Substitutions in a nanobody against the Trp operon repressor homolog

The target is the Trp operon repressor homolog: MSHEPEYKDWQQIVELIRSSVDNQQHEMLLTMLMTPDERESLTARVNILNELLKGELSQRQISQMLGVGIATITRGSNELKSKSDTDKDKLKTLLEQGAQ

The starting nanobody, numbered sequentially along its chain: QVQLQESGGGLVQAGGSLRLSCAASGRPLSDLVMGWFRQAPGKEREFVTAISKSGGSTNYADSVKGRFTISRDNAKNTAYLQMNSLKPEDTAVYYCAGDLIGYGAESEDYDYWGQGTQVTVSS

Predicted starting complex, target first:
Amino acid sequence: MSHEPEYKDWQQIVELIRSSVDNQQHEMLLTMLMTPDERESLTARVNILNELLKGELSQRQISQMLGVGIATITRGSNELKSKSDTDKDKLKTLLEQGAQ
Amino acid sequence: QVQLQESGGGLVQAGGSLRLSCAASGRPLSDLVMGWFRQAPGKEREFVTAISKSGGSTNYADSVKGRFTISRDNAKNTAYLQMNSLKPEDTAVYYCAGDLIGYGAESEDYDYWGQGTQVTVSS
Repeated sequence: MSHEPEYKDWQQIVELIRSSVDNQQHEMLLTMLMTPDERESLTARVNILNELLKGELSQRQISQMLGVGIATITRGSNELKSKSDTDKDKLKTLLEQGAQ
Repeated sequence: QVQLQESGGGLVQAGGSLRLSCAASGRPLSDLVMGWFRQAPGKEREFVTAISKSGGSTNYADSVKGRFTISRDNAKNTAYLQMNSLKPEDTAVYYCAGDLIGYGAESEDYDYWGQGTQVTVSS
């Protein structure tokens, strides 16, 4: 019998998360999958992307506001630049809705 | 696809003024952070100024503070650079730049670029 892992790629993880929302178990799942430090880093990444997409603050100002290093802001910016304009627009809308 | 087109460059005597325009198409200007860069012969492109998406924040290179003003008119889909008290040192090709994210002072912060317009300041 195979000894390969059951979860082989990112898409299977995305599907696991999606199905957990259907059962209202996504908070439990994400909390168990991530350490406290990883959750903190994710929260920071979300805020960095949100401020970049708003386009009101410089990267230095975002760094001061969020208390994160410039290098972290630059990595977030480079990641966004690798995405299509359509994907950036969708993420901007999603984060705006989530912040209400 | 965003396209940017500069206009308004030319020859002007020291102490004079010029107003550059940057017309955007393909997307509303309100979606973009806008900036101006310049490049003198034999030099690297340098930051001049930038303006946030709302126009609520601006940033200027020290060499142009008090003389240059960036503005935007989202209804006309156009950004402007008003250049006053021009000096021979301001002679360069001026580029307008735009981006969907980040409000920065580095060329790498901007994805969209115009072709440039020449500004020549004679002594």

All structures and binding outcomes here are computer predictions, not measurements.

Would changing the binder's Lys53 to Trp and Ser57 to Asn, both in CDR2, be a predicted gain or loss for binding?

Result: A large loss, so the starting design remains the parent, the best so far. Lys53 hydrogen-bonds to the backbone of target Leu53 and Gly55 and rests against Lys54, while Ser57 only grazes target Glu56. The mutant cannot be placed reliably, and this pair alone cannot apportion the blame.

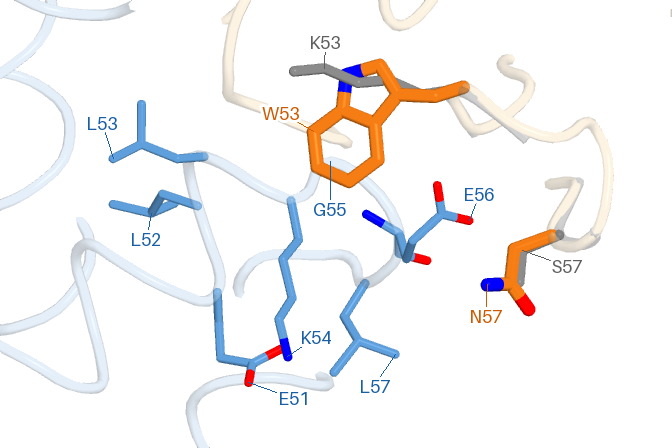
Lys53 to Trp and Ser57 to Asn overlaid on the parent's pose, with old side chains gray, new ones orange and target Glu51 through Leu57 blue. In every panel, a dashed line is a polar contact in that particular model; the description keeps to bonds found in a majority of the models.

Is the CDR3 mutant Tyr110 to Trp expected to bind worse?

Result: No, about equally, and the parent stays. Either ring merely brushes target Lys81, which suggests a peripheral position.

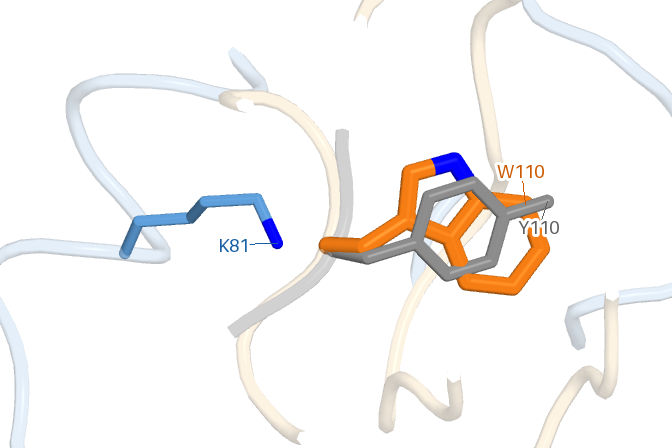
Tyr110 to Trp beside target Lys81.

Should Ser57 to Gln with Tyr103 to Phe, in CDR3, be considered a predicted downgrade?

Result: No, an upgrade, and this mutant becomes the parent. The longer Gln57 hydrogen-bonds to target Gln61 and the Glu56 backbone. Phe103, lacking tyrosine's hydroxyl, still lies against target loop residues Leu57 and Ser58 and adds Glu56. Either substitution, or both, could be responsible.

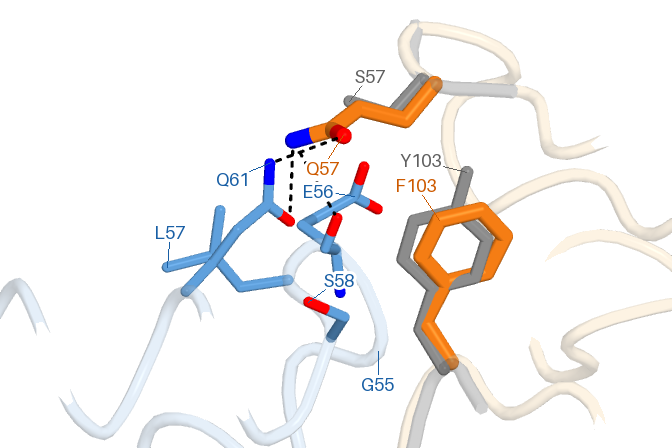
Ser57 to Gln and Tyr103 to Phe with target Glu56, Leu57, Ser58 and Gln61.

True or false: Lys53 to Trp alone is predicted to favor binding.

Result: False; it strongly disfavors it. No dependable complex emerges, even with Gln57 intact. A bulky ring probably cannot fit where slender lysine lies along target Leu53, Lys54 and Gly55, at the end of a helix.

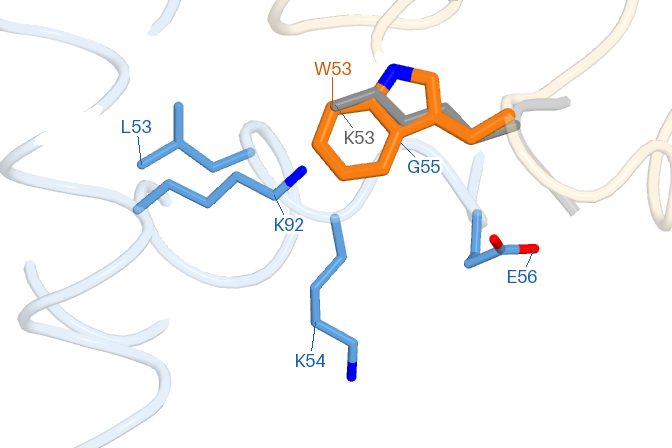
Lys53 to Trp near target Leu53, Lys54 and Gly55.

After Leu100 to Ser and Gly102 to Lys in CDR3, how well is the binder expected to bind?

Result: Probably less well than before. Position 100 trades packing against target Asp85 for a hydrogen bond to Lys88. Lys102 touches target Ser77 and Lys81 but forfeits glycine's backbone hydrogen bond to Leu52. Binder Asp111 also loses its salt bridge to target Lys88, and the new contacts apparently fail to compensate.

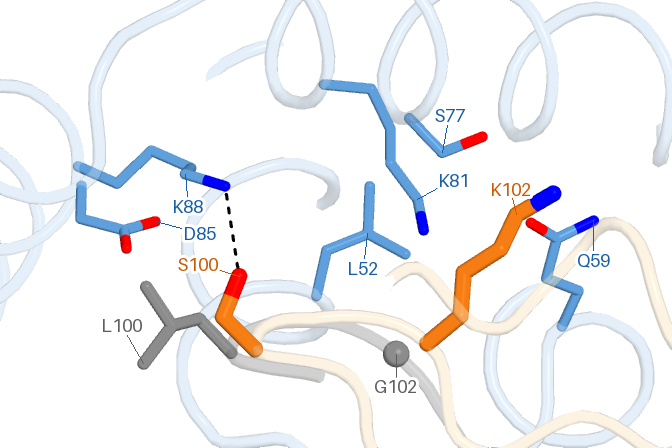
Leu100 to Ser and Gly102 to Lys with target Leu52, Ser77, Lys81, Asp85 and Lys88.

Would Ile101 to Phe with Phe103 to Ile be a computed gain or loss?

Result: A large loss. In the parent, Ile101 nestles against target helix residues Ser77, Leu80 and Lys81, and Phe103 covers the target loop. The mutant has no convincing placement. Both substitutions remain hydrophobic, so shape likely matters at one or both sites.

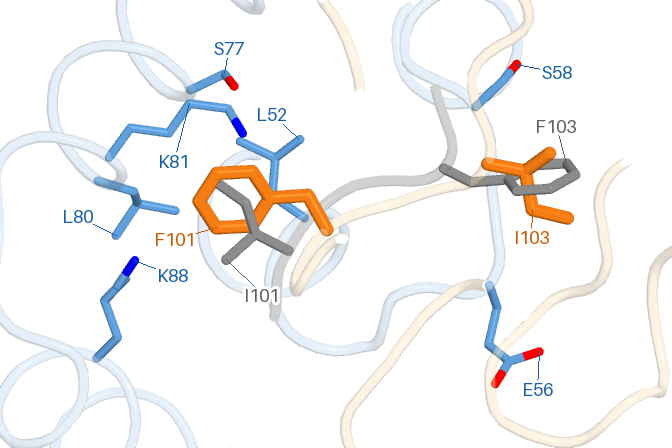
Ile101 to Phe and Phe103 to Ile with target Glu56, Ser58, Ser77, Leu80 and Lys81.

Is the Phe103 to Ser mutant predicted to bind worse?

Result: Yes, worse. The ring spans target Glu56, Leu57 and Ser58, whereas serine holds no consistent contact, presumably because it is too small to reach.

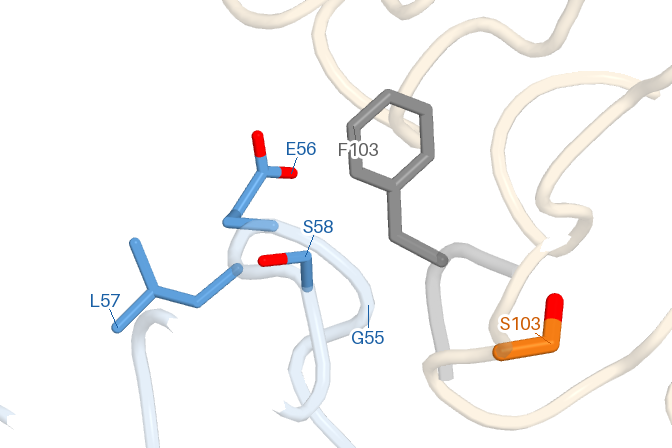
Phe103 to Ser beside target Gly55 through Ser58.

Should we expect Asp99 to Val, in CDR3, to be a downgrade?

Result: No, an upgrade, and it is carried into the parent. Asp99 forms a salt bridge with target Lys81, which valine hardly reaches, so the contacts do not explain the gain. Perhaps the charge is dispensable because binder Asp111 already pairs with that lysine.

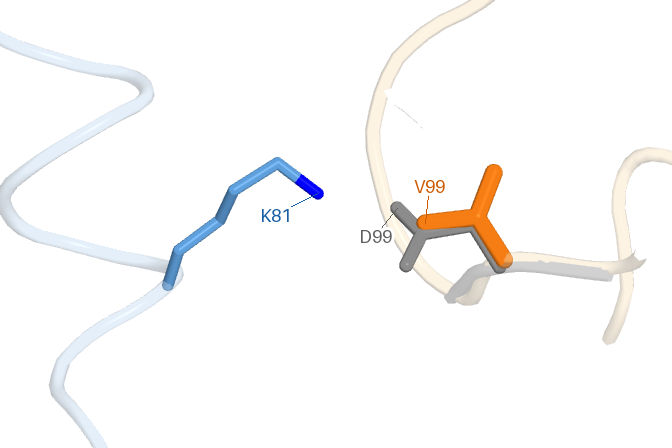
Asp99 to Val beside target Lys81.

True or false: Tyr112 to Arg, in CDR3, would favor modelled binding.

Result: False; it is essentially unaffected, and Tyr112 stays. A hydrogen bond to target Asp85 becomes a salt bridge, while target Lys81 switches its salt bridge from binder Asp111 to Asp109 and loses a backbone hydrogen bond. These changes may cancel out.

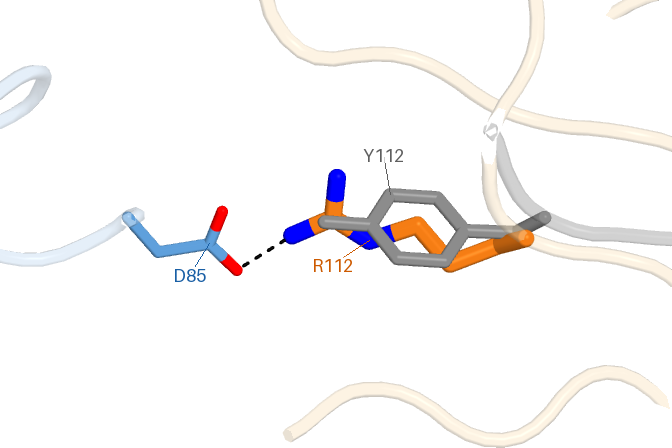
Tyr112 to Arg beside target Asp85.

After Ser54 to Leu in CDR2 and Asp111 to Ala in CDR3, how well is the binder predicted to bind?

Result: Probably far less well. The substitutions remove the hydroxyl that bonds to target Glu56 and the charge that pairs with target Lys81. No trustworthy arrangement is found, and either loss could be the cause.

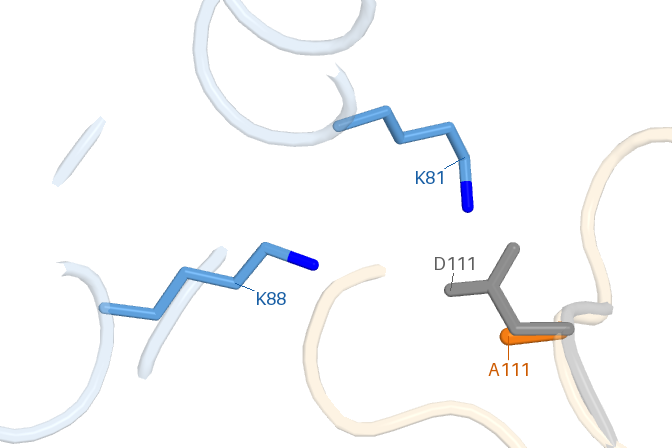
Asp111 to Ala overlaid on the parent's pose, with target Lys81 and Lys88.

Would Gln57 to Leu with Tyr112 to Ser be a predicted gain or loss?

Result: A large loss. The new leucine touches target Leu57 but cannot replace glutamine's hydrogen bond to Gln61, and Ser112 drops the bond to target Asp85. Losing these polar links plausibly hurts, though their shares are unknown.

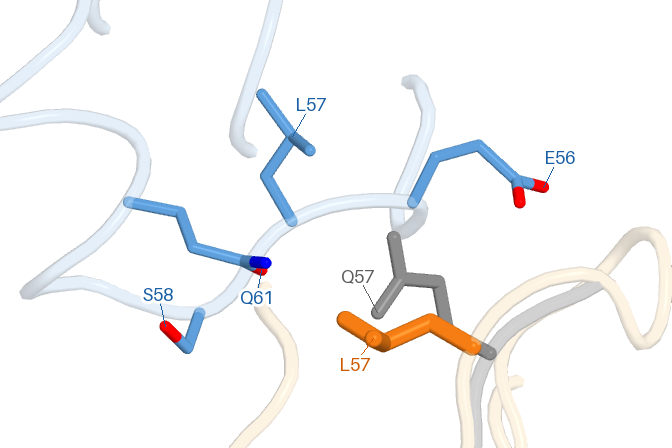
Gln57 to Leu with target Glu56, Leu57, Ser58 and Gln61.

Is the Lys53 to Arg mutant expected to bind worse?

Result: Yes, worse. Arginine keeps the hydrogen bonds to the target backbone but gives up packing against Lys54 and Gly55. It also approaches target Lys92, where the positive charges may repel.

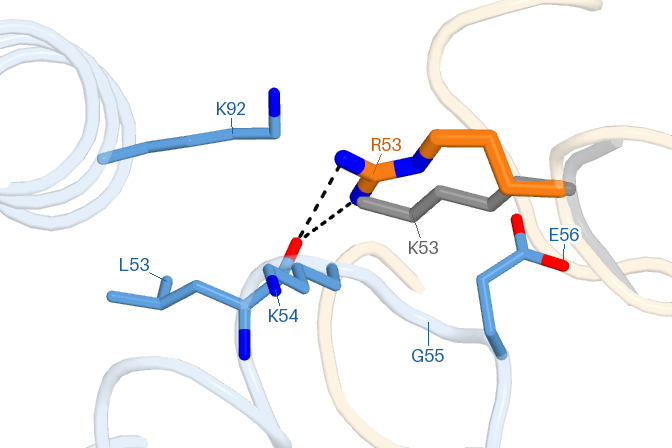
Lys53 to Arg with target Leu53, Lys54, Gly55 and Lys92.

Should Arg27 to Leu, in CDR1, count as a predicted downgrade?

Result: Yes, a severe downgrade. Arg27 makes a salt bridge with Asp89 on a target helix, which uncharged leucine cannot supply. The binder's position becomes uncertain, suggesting that this pair is an anchor.

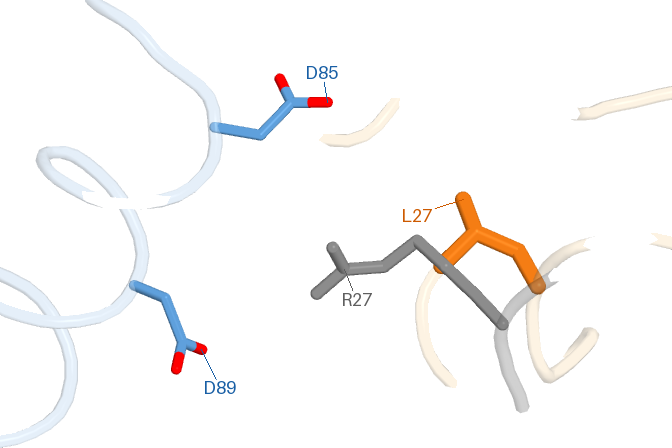
Arg27 to Leu near target Asp85 and Asp89.

True or false: Lys53 to Arg with Ser54 to Pro is predicted to favor binding.

Result: False; it strongly disfavors it. Arg53 again sits near target Lys92. Proline, with neither hydroxyl nor backbone NH, only leans on target Glu56 where serine hydrogen-bonds, and binder Ser52 loses its bond to Glu56 too. That probably explains why the pair fares worse than Arg53 alone.

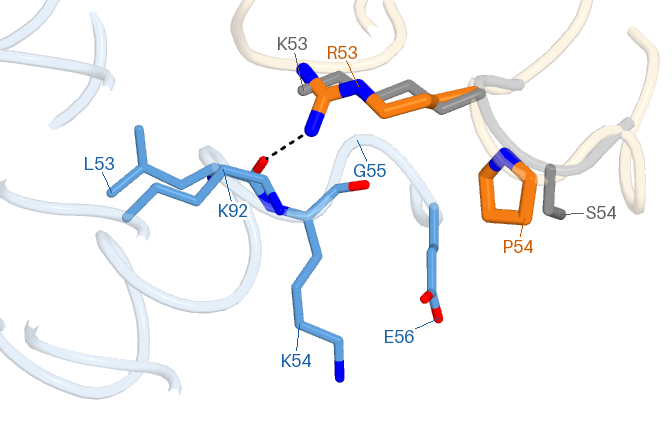
Lys53 to Arg and Ser54 to Pro with target Leu53 through Glu56 and Lys92.

After Ser52 to Lys in CDR2 and Tyr112 to Val, how well does the modelled binder bind?

Result: Probably far less well. The hydroxyls bonding to target Glu56 and Asp85 both disappear, and no credible complex results. Lysine could complement Glu56 in charge but may be too long here, although its effect cannot be separated from valine's.

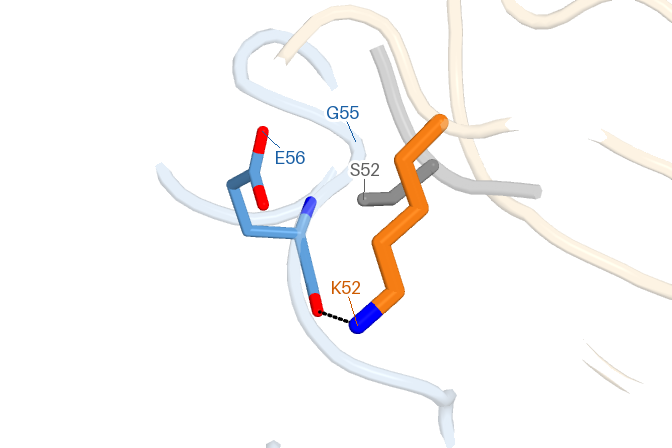
Ser52 to Lys beside target Gly55 and Glu56.

Would Phe103 to Trp be a computed gain or loss?

Result: A large loss. Tryptophan adds hydrogen bonds to the backbone of target Leu57 and Gln59 but leaves Glu56. Meanwhile binder Gly102 loses its bond to target Leu52, and binder Lys53 and Leu100 part from target Lys54 and Asp85. The larger ring seems to unseat the surrounding interface.

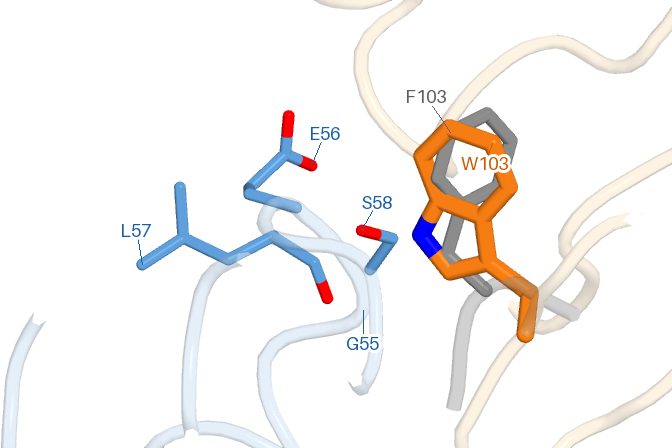
Phe103 to Trp beside target Gly55 through Ser58.

With Val99 now in the parent, is Phe103 to Ser expected to bind worse?

Result: Yes, far worse. The ring's contacts with target Glu56, Leu57 and Ser58 are again removed, and this time the whole binder lacks a reliable placement. Val99 evidently cannot make up for them.

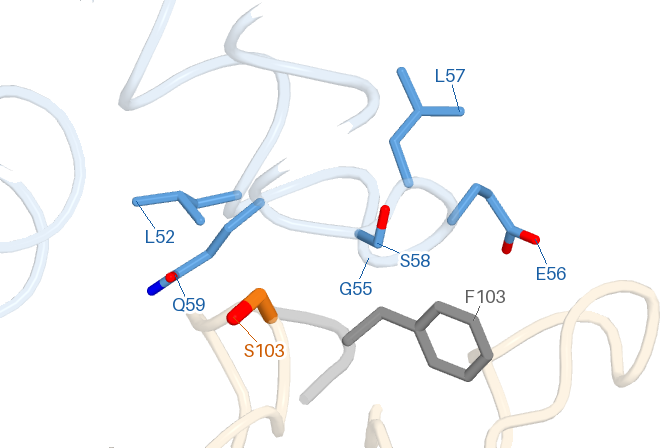
Phe103 to Ser with target Leu52 and Gly55 through Gln59.

Should Ile101 to Leu with Tyr112 to Trp be considered a predicted downgrade?

Result: Yes, a steep downgrade. Leu101 keeps target Leu53, Ser77 and Leu80 but exchanges Lys81 for Leu52. Trp112 touches target Asp85 without tyrosine's hydrogen bond. Altered branching, the missing bond or both may be at fault.

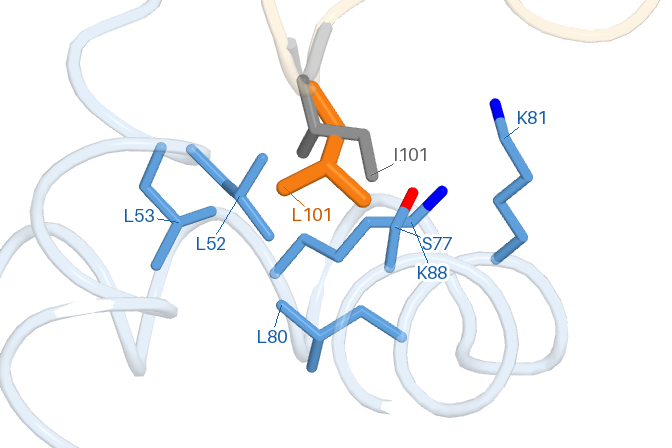
Ile101 to Leu with target Leu52, Leu53, Ser77, Leu80 and Lys81.

The best design overall carries Ser57 to Gln, Asp99 to Val and Tyr103 to Phe. It is predicted to bind far better than the start, with moderate confidence in its interface.

Its sequence: QVQLQESGGGLVQAGGSLRLSCAASGRPLSDLVMGWFRQAPGKEREFVTAISKSGGQTNYADSVKGRFTISRDNAKNTAYLQMNSLKPEDTAVYYCAGVLIGFGAESEDYDYWGQGTQVTVSS

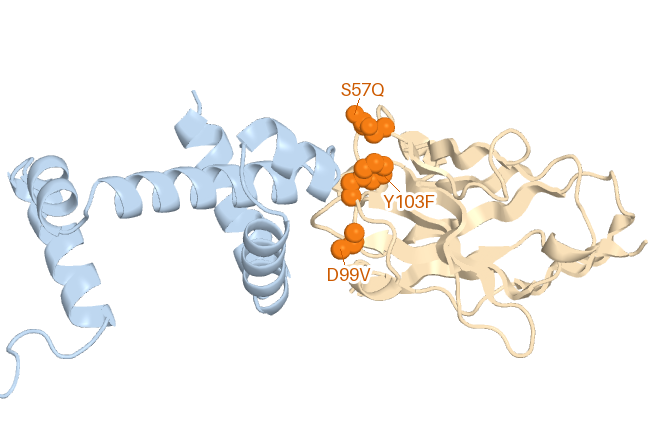
The final complex, with target pale blue, binder pale orange and side chains that differ from the start as orange spheres.

What, then, does this target want? Along its Gly55 to Ser58 loop and flanking helices, the predictions favor a binder with small hydrogen-bonding Ser52 and Ser54, slender Lys53, polar Gln57 and a medium-sized ring, Phe103. Against the helices they favor retaining hydrophobic Leu100 and Ile101 and the backbone bond of Gly102. Of these positions, only 53 and 103 are tested singly.

For the target's charges, the predictions favor binder Arg27 opposite Asp89, binder Asp111 opposite Lys81, and a long hydrogen-bond donor at 112, Tyr or Arg, opposite Asp85. Yet valine beats aspartate at 99, so not every salt bridge is worth keeping. They argue against Trp or Arg at 53, Ser or Trp at 103, Leu at 27, and combinations that strip hydrogen bonds from target Glu56 or Asp85.